# Shaping a minibinder against a DUF4440 domain-containing protein

The surface covered by the binder is made largely of loops, with a short helical stretch and several strand residues between them. It belongs to a DUF4440 domain-containing protein from a Gemmatimonadota bacterium, and it presents exposed backbone, aromatic and aliphatic side chains, and some positive charge. The binder is a helical miniprotein of 64 residues.

Target sequence: MVDISREVRMRPCSLRLPWSTAVFLAALLSAAGCRAPTSDASALSAQDVAAIKATLETWKQASLAGDWPAFFGHFTEDAVWIGPNGPPVEGLATIQQGTWFRALEEELVPVQIDGRGDLAFARGTLSLLLDQKGAGKREGTFLTILRKQPGGSWRMAVYSFAF

Starting binder: MERYGFFRRWARSDEAAPPRRRILRLARRAGVPSLTDEQLGRAAFIHEMLGDAEPIEAYLEELR

Here is the predicted structure of the unmutated complex.
Amino acid sequence: MVDISREVRMRPCSLRLPWSTAVFLAALLSAAGCRAPTSDASALSAQDVAAIKATLETWKQASLAGDWPAFFGHFTEDAVWIGPNGPPVEGLATIQQGTWFRALEEELVPVQIDGRGDLAFARGTLSLLLDQKGAGKREGTFLTILRKQPGGSWRMAVYSFAF
Amino acid sequence: MERYGFFRRWARSDEAAPPRRRILRLARRAGVPSLTDEQLGRAAFIHEMLGDAEPIEAYLEELR
Repeated sequence: MVDISREVRMRPCSLRLPWSTAVFLAALLSAAGCRAPTSDASALSAQDVAAIKATLETWKQASLAGDWPAFFGHFTEDAVWIGPNGPPVEGLATIQQGTWFRALEEELVPVQIDGRGDLAFARGTLSLLLDQKGAGKREGTFLTILRKQPGGSWRMAVYSFAF
Repeated sequence: MERYGFFRRWARSDEAAPPRRRILRLARRAGVPSLTDEQLGRAAFIHEMLGDAEPIEAYLEELR
């Protein structure tokens, strides 16, 4: 909760080696060569990718079950829902005001997941059959922006889809 | 049992005027001359998710 947490170069290049002075000198020379730009030290880990996939999977299962507390629990409080045929809906409280229909069939297939730090996106294909007569099965694409939560889970901050 | 609060509010907004006019036209054709706020909200939800007339018409026929 500190203002100065900007991603400063938190990487002291000084390596603490317990060895002899010669090792320290070699480490210093290596440090000069190892000063390759710190790529985003916050690139997504394999654990992050797995957690994002878990969010999408459990969110899908909530939709299929009509489990609305679980469904909405996968969103941030400031989430934005961008459906294909209406204006963006801003804020989880507003999104929750409607009663959502369960999916009779749903697939969310991530094709690409990438990100940095506590911010990521997932995009892919969507297949959906809503519990509404005459709906017919729809296929399309989705894009979601996710934020990492305390504890390592990820929630959707934006969900956008189209058929 | 179902709530359509956002879609009721959206369906009454200026932003939903074209979809609302289409829904009401489809309702008149289906022999449903008026819709309650909940029914309009349901139809607006269907429109927002699906866009096509067929599921809206199917819903309207259930109301007839």

In the starting complex, binder helix 1 lies against target Pro87, Val89, Thr94 and Gln97. Helix 3 reaches from the target loop around Asn85 to a hydrophobic patch formed by Trp100, Phe101, Leu130 and Phe161. Helix 4 rests against the target loop from Lys133 to Ala135.

All structures, and every gain or loss in binding described here, come from computation and have not been checked by experiment. Each design is made from and compared with the current lead, initially the starting binder. Mutations always refer to the binder.

## 1. E48Y + E62K

The predicted effect of E48Y + E62K is strongly negative. Glu48, in helix 3, hydrogen-bonds to the backbone of target Gly83 and uses its own backbone to hold Asn85. Glu62, in helix 4, only grazes target Lys133, which lysine could repel. The variant has no reliable modelled position, so neither mutation can be singled out.

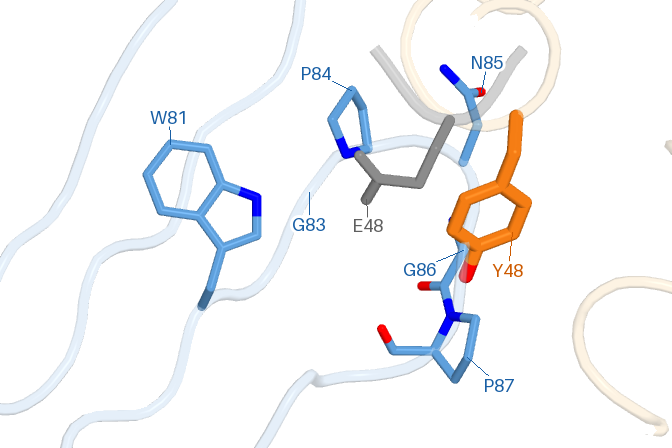
E48Y near target Gly83, Asn85 and Gly86, with the variant superposed on the earlier pose; the old side chain is gray, the new one orange and the target's residues blue. These views use one predicted model apiece and draw its polar contacts as dashes; the text counts only contacts that most of the models share.

## 2. F6W + R42I + E48S

With F6W + R42I + E48S, the design ranks worse. In the lead, Phe6 of helix 1 sits against target Val89 and Thr94, while Arg42 of helix 3 hydrogen-bonds to target Gln132. Isoleucine cannot make that side-chain bond, and serine has less reach than Glu48. Either loss might matter, but the new placement is too uncertain to tell.

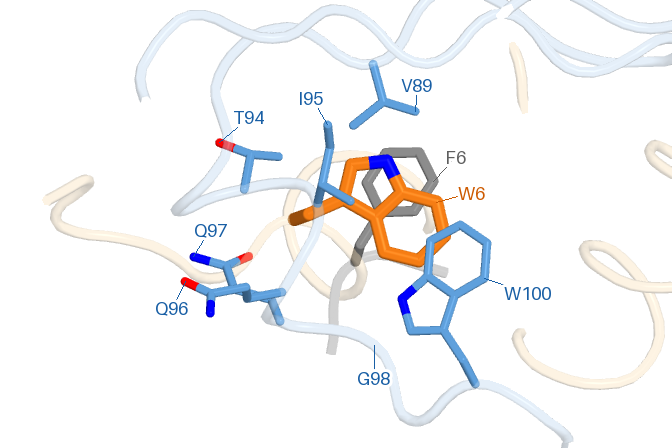
F6W near target Val89, Thr94 and Gln97, superposed on the earlier pose.

## 3. R3K + R42Y + M49L

R3K + R42Y + M49L ranks far worse. Met49, in helix 3, normally contacts target Leu130 and Phe161, and branched leucine may fit there less well than flexible methionine. The design also replaces Arg42, the partner of target Gln132, and the peripheral Arg3. No dependable complex emerges to separate these effects.

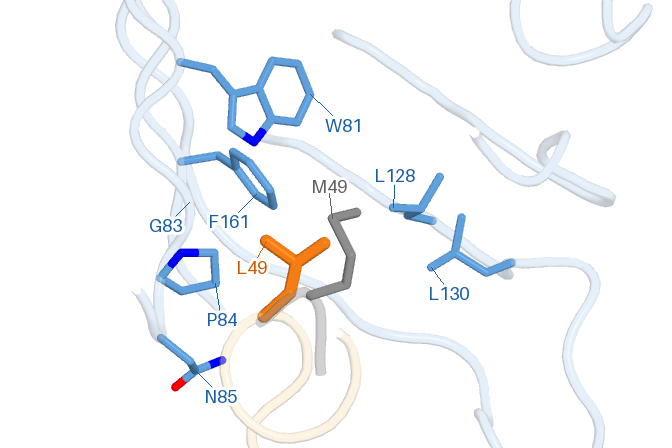
M49L near target Trp81, Leu130 and Phe161, superposed on the earlier pose.

## 4. E48K + G51M

For E48K + G51M, the predicted effect is negative. Lysine reverses the charge beside target Gly83, and methionine adds bulk to a binder loop where Gly51 just brushes target Asn85. Losing glycine could restrict the turn after helix 3, although the variant's uncertain placement leaves this conjectural.

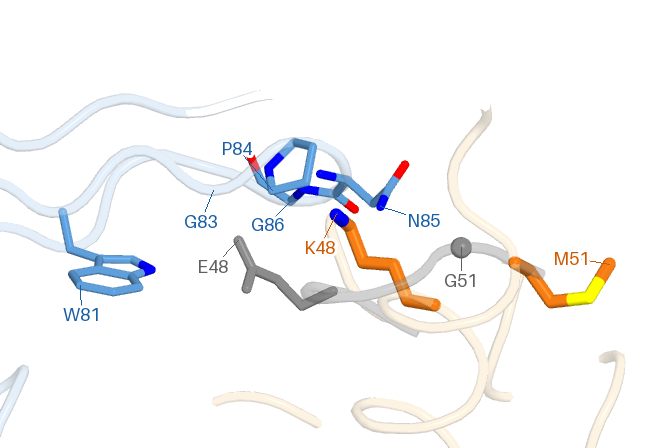
E48K and G51M beside target Gly83 to Gly86, superposed on the earlier pose.

## 5. G5I + R42F + H47Y

The design carrying G5I + R42F + H47Y ranks far below the current lead. Gly5 in helix 1 and His47 in helix 3 form hydrogen bonds involving backbone with target Gln97 and Asn85, respectively. Larger side chains might disturb these close approaches, and Phe42 cannot hydrogen-bond to target Gln132 as arginine does. The modelling gives no trustworthy arrangement.

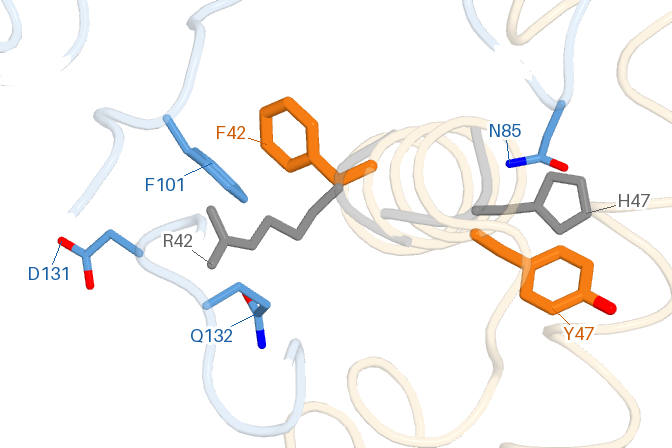
R42F and H47Y near target Asn85, Phe101 and Gln132, superposed on the earlier pose.

## 6. F45K + I46V + L50R

F45K + I46V + L50R has a large negative predicted effect. In the lead, Phe45 meets target Trp100 and Phe101, Ile46 meets Phe101 and Gln132, and Leu50 meets Leu130, Ala135 and Arg138. The variant is not placed reliably. Two positive charges on this hydrophobic face of helix 3, one beside a target arginine, are a plausible cause.

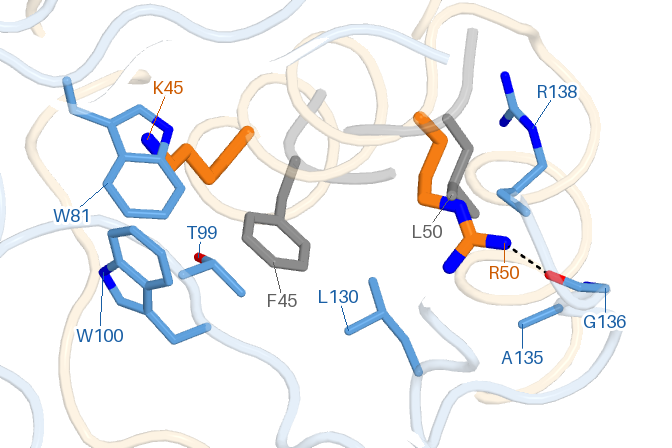
L50R and F45K with target Trp100, Leu130 and Arg138.

## 7. E15M + E48L

Combining E15M + E48L gives a far worse ranking and no well-defined complex. Glu15, in helix 2, has no lasting contact with the target, so suspicion falls on position 48. Leucine has no polar group to replace glutamate's bond to the backbone of target Gly83, though that loss alone is not shown to be responsible.

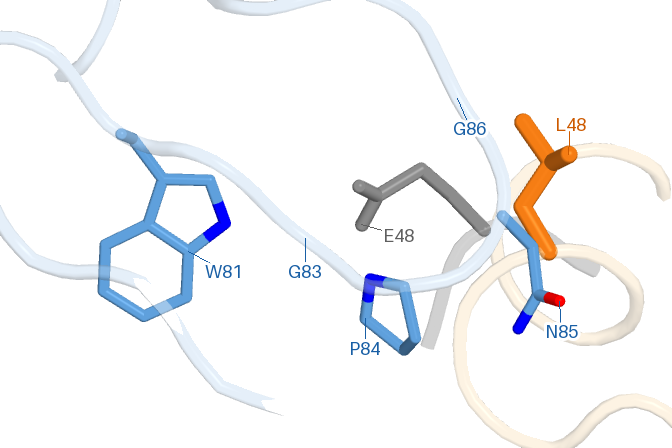
E48L near target Trp81, Gly83 and Asn85, superposed on the earlier pose.

## 8. R42F + D52Y

The prediction for R42F + D52Y is strongly negative. Asp52, in the loop after helix 3, forms a salt bridge with target Arg138, and Arg42 bonds to target Gln132. The aromatic replacements remove both charges, probably weakening the polar anchoring around the hydrophobic patch. Where the variant would sit remains unresolved.

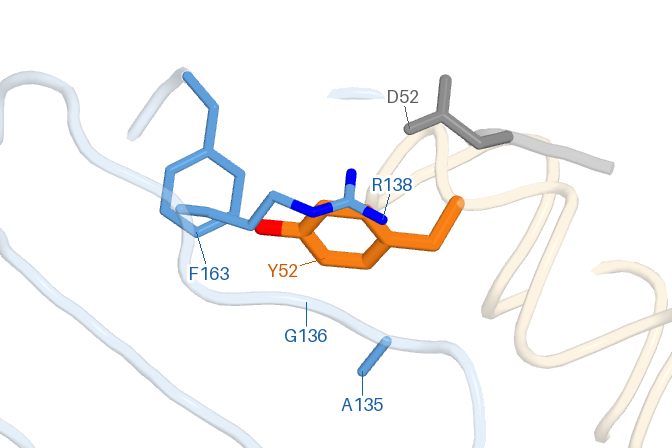
D52Y near target Ala135, Arg138 and Phe163, superposed on the earlier pose.

## 9. F6N + E48N + E54D

F6N + E48N + E54D ranks about level with the current lead and is not kept. Asn6 retains contact with target Thr94 but loses Val89. Asn48 gives up target Gly83 and Gly86 while preserving the backbone bonds to Asn85. Binder Arg9 loses its bond to target Gln97, and Asp54 in helix 4 settles against Gly134. The glutamate side chain at position 48 therefore appears dispensable in this combination.

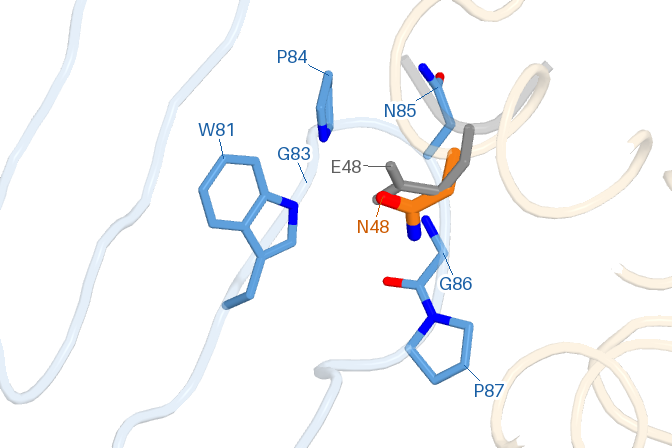
E48N beside target Gly83, Asn85 and Gly86.

## 10. Y4H + G5H

The predicted effect of Y4H + G5H is neutral, and the lead stays. Tyr4, just before helix 1, only skims target Gln97 and Thr99, while Gly5 makes a backbone bond to Gln97. Neither histidine maintains a target contact, suggesting that these interactions contribute little at this stage.

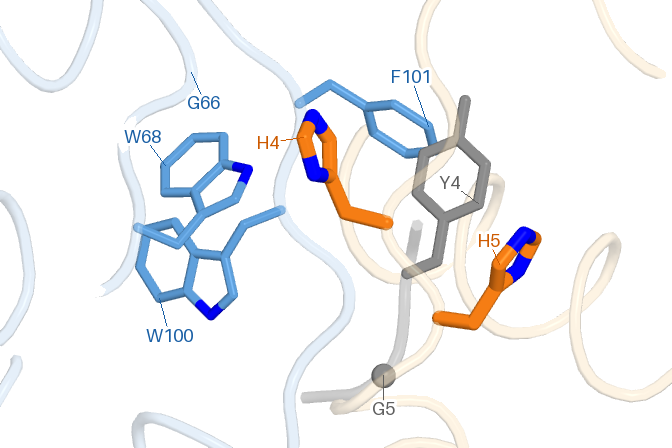
Y4H and G5H with target Gly66, Trp68, Trp100 and Phe101, the old binder superposed on the new pose.

## 11. E2A + E15D + L50I

With E2A + E15D + L50I, the ranking is essentially unchanged, so the mutations are set aside. Ile50 keeps leucine's contacts with target Leu130 and Ala135 but loses those with Arg138, including the backbone hydrogen bond. Preserving the aliphatic contacts may be enough here. Ala2 just reaches target Gln97, and Asp15 stays clear of the interface.

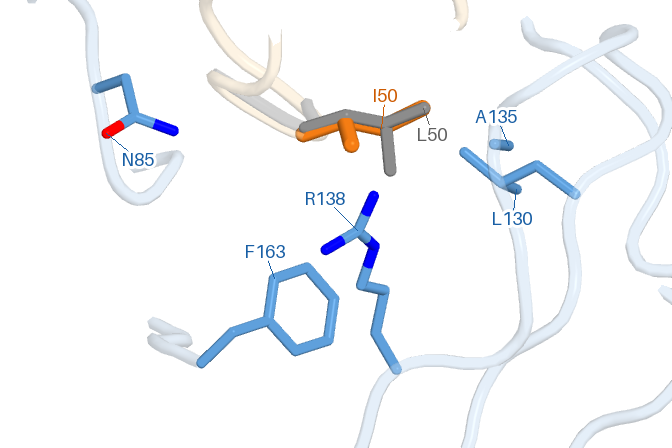
L50I with target Leu130, Ala135 and Arg138.

## 12. Y4E + R9Q + A58E

Y4E + R9Q + A58E ranks no better or worse to any clear degree and is not retained. In helix 4, Glu58 keeps alanine's contact with target Lys133 and adds a salt bridge. In helix 1, Gln9 loses arginine's bond to target Gln97, which Glu4 only grazes. Gain and loss may cancel, or both may be small, as is common for exposed polar contacts.

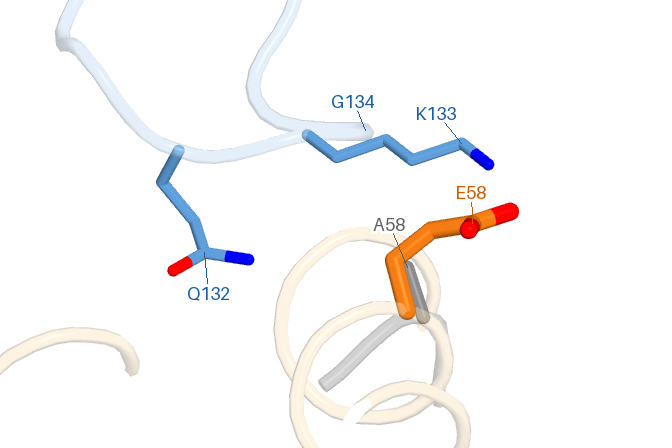
A58E beside target Gln132, Lys133 and Gly134.

## 13. E2A + R42E + E48L

A large negative effect is predicted for E2A + R42E + E48L, with no settled binding position. Ala2 was tolerated in design 11, which points toward helix 3. There, the charge facing target Gln132 is reversed and the polar group facing target Gly83 is removed. Their separate contributions are unknown.

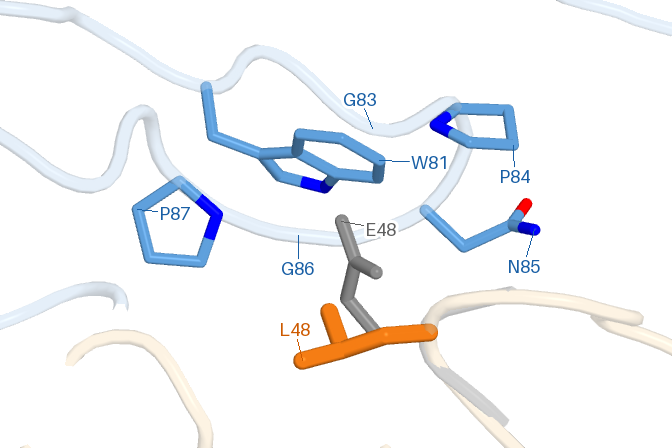
E48L beside target Gly83 to Pro87, superposed on the earlier pose.

## 14. I46V + L50I + P55G

The combination I46V + L50I + P55G ranks far worse and cannot be positioned with confidence. Ile50 was tolerated in design 11, making the other mutations likelier causes. Valine shortens the side chain facing target Phe101. Glycine removes the Pro55 ring that rests on target Gly134 and Ala135, and may loosen the start of helix 4.

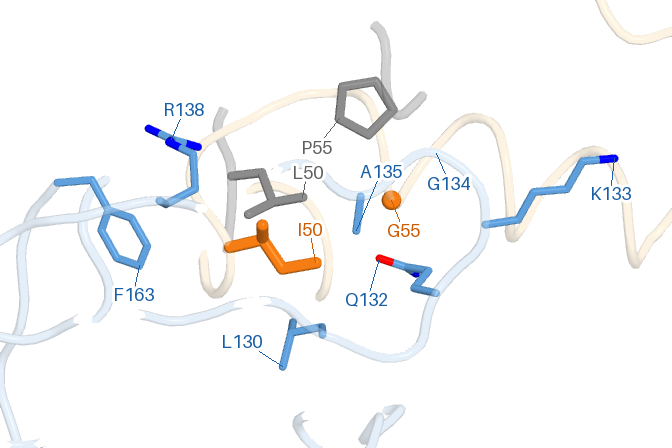
L50I and P55G with target Leu130, Gly134, Ala135 and Arg138.

## 15. Y4R + F7W

The predicted effect of Y4R + F7W is strongly positive. Phe7, in helix 1, has no persistent target contact, whereas Trp7 lies against target Pro87 and Val89. The larger ring plausibly spans a gap to this nonpolar surface. Arg4 remains marginal, so tryptophan is the likelier contributor, although it is not tested alone.

Helix 3 also gains contacts: Phe45 reaches target Gly98, and Met49 reaches Trp100 and Phe101. Binder Arg9 loses its bond to target Gln97. This design becomes the current lead, and both mutations carry forward.

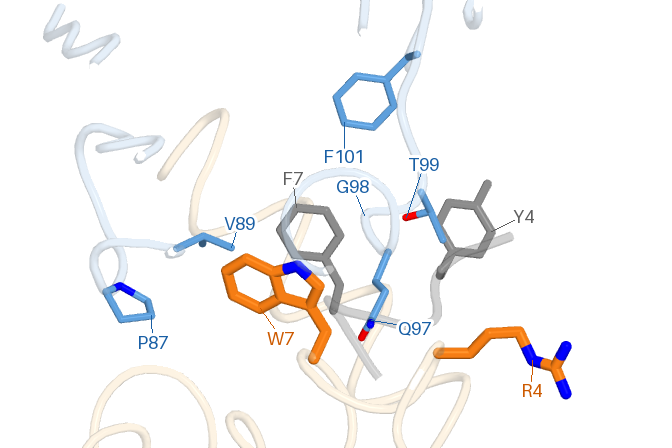
F7W and Y4R with target Pro87, Val89, Gln97 and Thr99.

## 16. P55K + E62T

Against the new lead, P55K + E62T ranks far worse. Pro55 here contacts target Gly134 and Ala135 and makes a backbone hydrogen bond to Gln132, whereas Glu62 hardly reaches Lys133. Losing proline's compact, rigid ring is thus the more plausible explanation, but there is no reliable complex to confirm it.

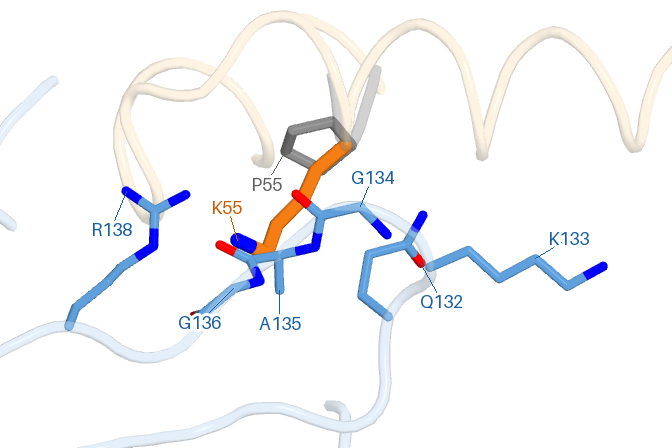
P55K near target Gln132 to Ala135, superposed on the earlier pose.

## 17. W10Y + P55N

For W10Y + P55N, the predicted effect is strongly negative and the placement uncertain. Tyrosine offers a smaller ring than Trp10 of helix 1 for covering target Pro87. Asparagine removes the proline against target Gly134 and Ala135. Glycine, lysine and asparagine at position 55 have now each accompanied a large decline, suggesting a preference for proline, though always alongside other mutations.

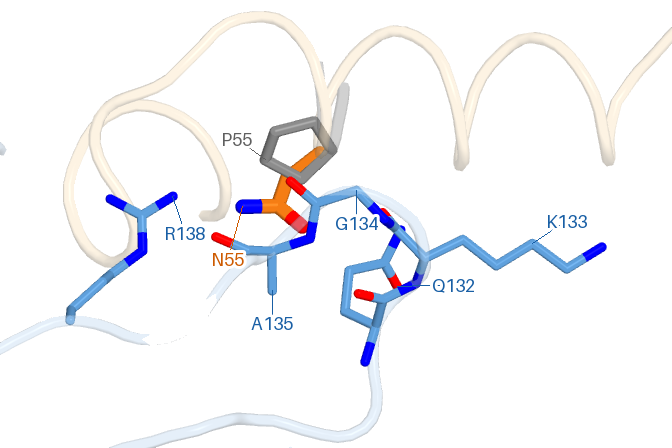
P55N near target Gln132, Gly134 and Ala135, superposed on the earlier pose.

## 18. E2L + H47L + E62I

E2L + H47L + E62I ranks far worse, with no convincing modelled complex. Glu2 and Glu62 make only glancing contacts with target Gln97 and Lys133. His47 has a backbone hydrogen bond with target Asn85, which leucine could in principle retain. The contacts do not explain a decline this large.

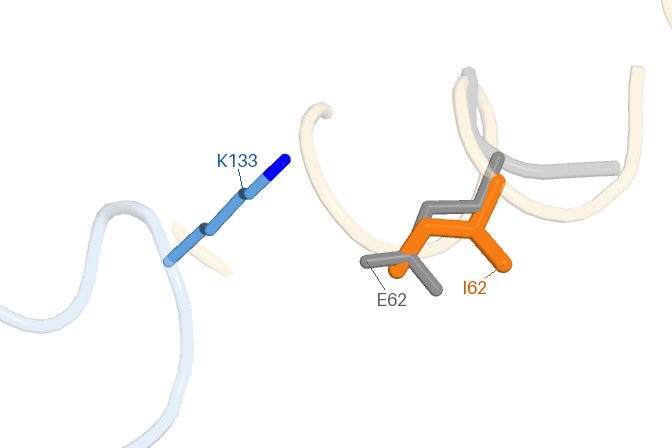
E62I near target Lys133, superposed on the earlier pose.

## 19. R4Y + P19V + E48Y

R4Y + P19V + E48Y ranks better and becomes the current lead. Tyr48 keeps the backbone bonds to target Asn85 and hydrogen-bonds to the backbone of Trp81, Gly83 and Pro87. Its contacts extend beyond glutamate's to include target Trp81, Pro87 and Val89. A ring tipped with a hydroxyl seems well suited to this mixture of nonpolar surface and exposed backbone.

The restored Tyr4 lies against target Gly98 and Thr99, and binder His47 gains contact with target Asn85. Val19, in helix 2, stays off the interface. No mutation is isolated, and E48Y also appeared in design 1, which ranked far worse. The difference could reflect Trp7 meeting the same target loop, the absence of Lys62, or the presence of Val19.

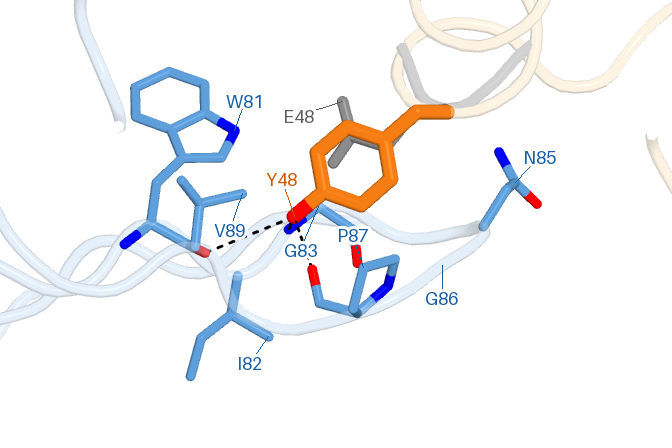
E48Y with target Trp81, Gly83, Asn85, Pro87 and Val89.

## The final binder

Design 19 is the best overall. It ranks far better than the starting binder and has a confidently predicted interface. Because position 4 returns to tyrosine, its net mutations are F7W + P19V + E48Y.

Final binder: MERYGFWRRWARSDEAAPVRRRILRLARRAGVPSLTDEQLGRAAFIHYMLGDAEPIEAYLEELR

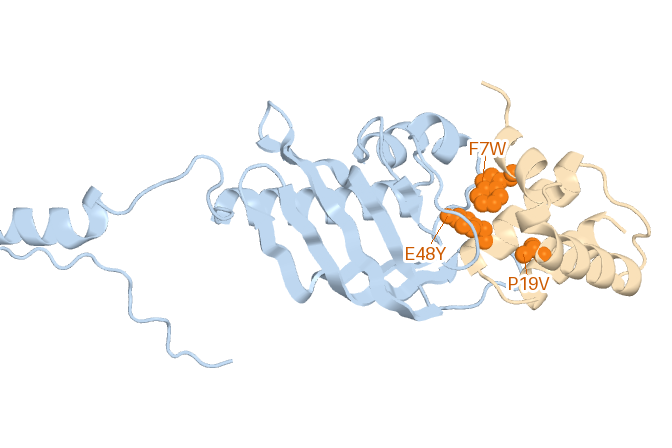
The whole final complex, with the target pale blue, the binder pale orange and the side chains that differ from the start as orange spheres.

## What this target wants from a binder

The predictions favor aromatic coverage of the target's Pro87 and Val89, supplied by binder Phe6, Trp7 and Trp10. With Trp7 present, they also favor tyrosine at position 48, whose ring and hydroxyl can engage the same loop while binder positions 47 and 48 hold target Asn85 through backbone bonds.

On helix 3, the favored face is hydrophobic: Phe45, Ile46 and Met49 cover the patch around target Trp100, Phe101 and Phe161, with leucine or isoleucine at position 50. Beyond it, the favored designs keep Asp52 opposite target Arg138 and Pro55 against Gly134 and Ala135.

The changes to avoid, on the evidence of combined mutations, are charging the hydrophobic face, removing the Asp52 salt bridge and replacing Pro55. Arg42 and His47 are also best retained, since every design altering either ranks worse. Peripheral polar contacts appear more negotiable, and the clearest predicted gains accompany larger aromatic side chains against the target loop around Pro87.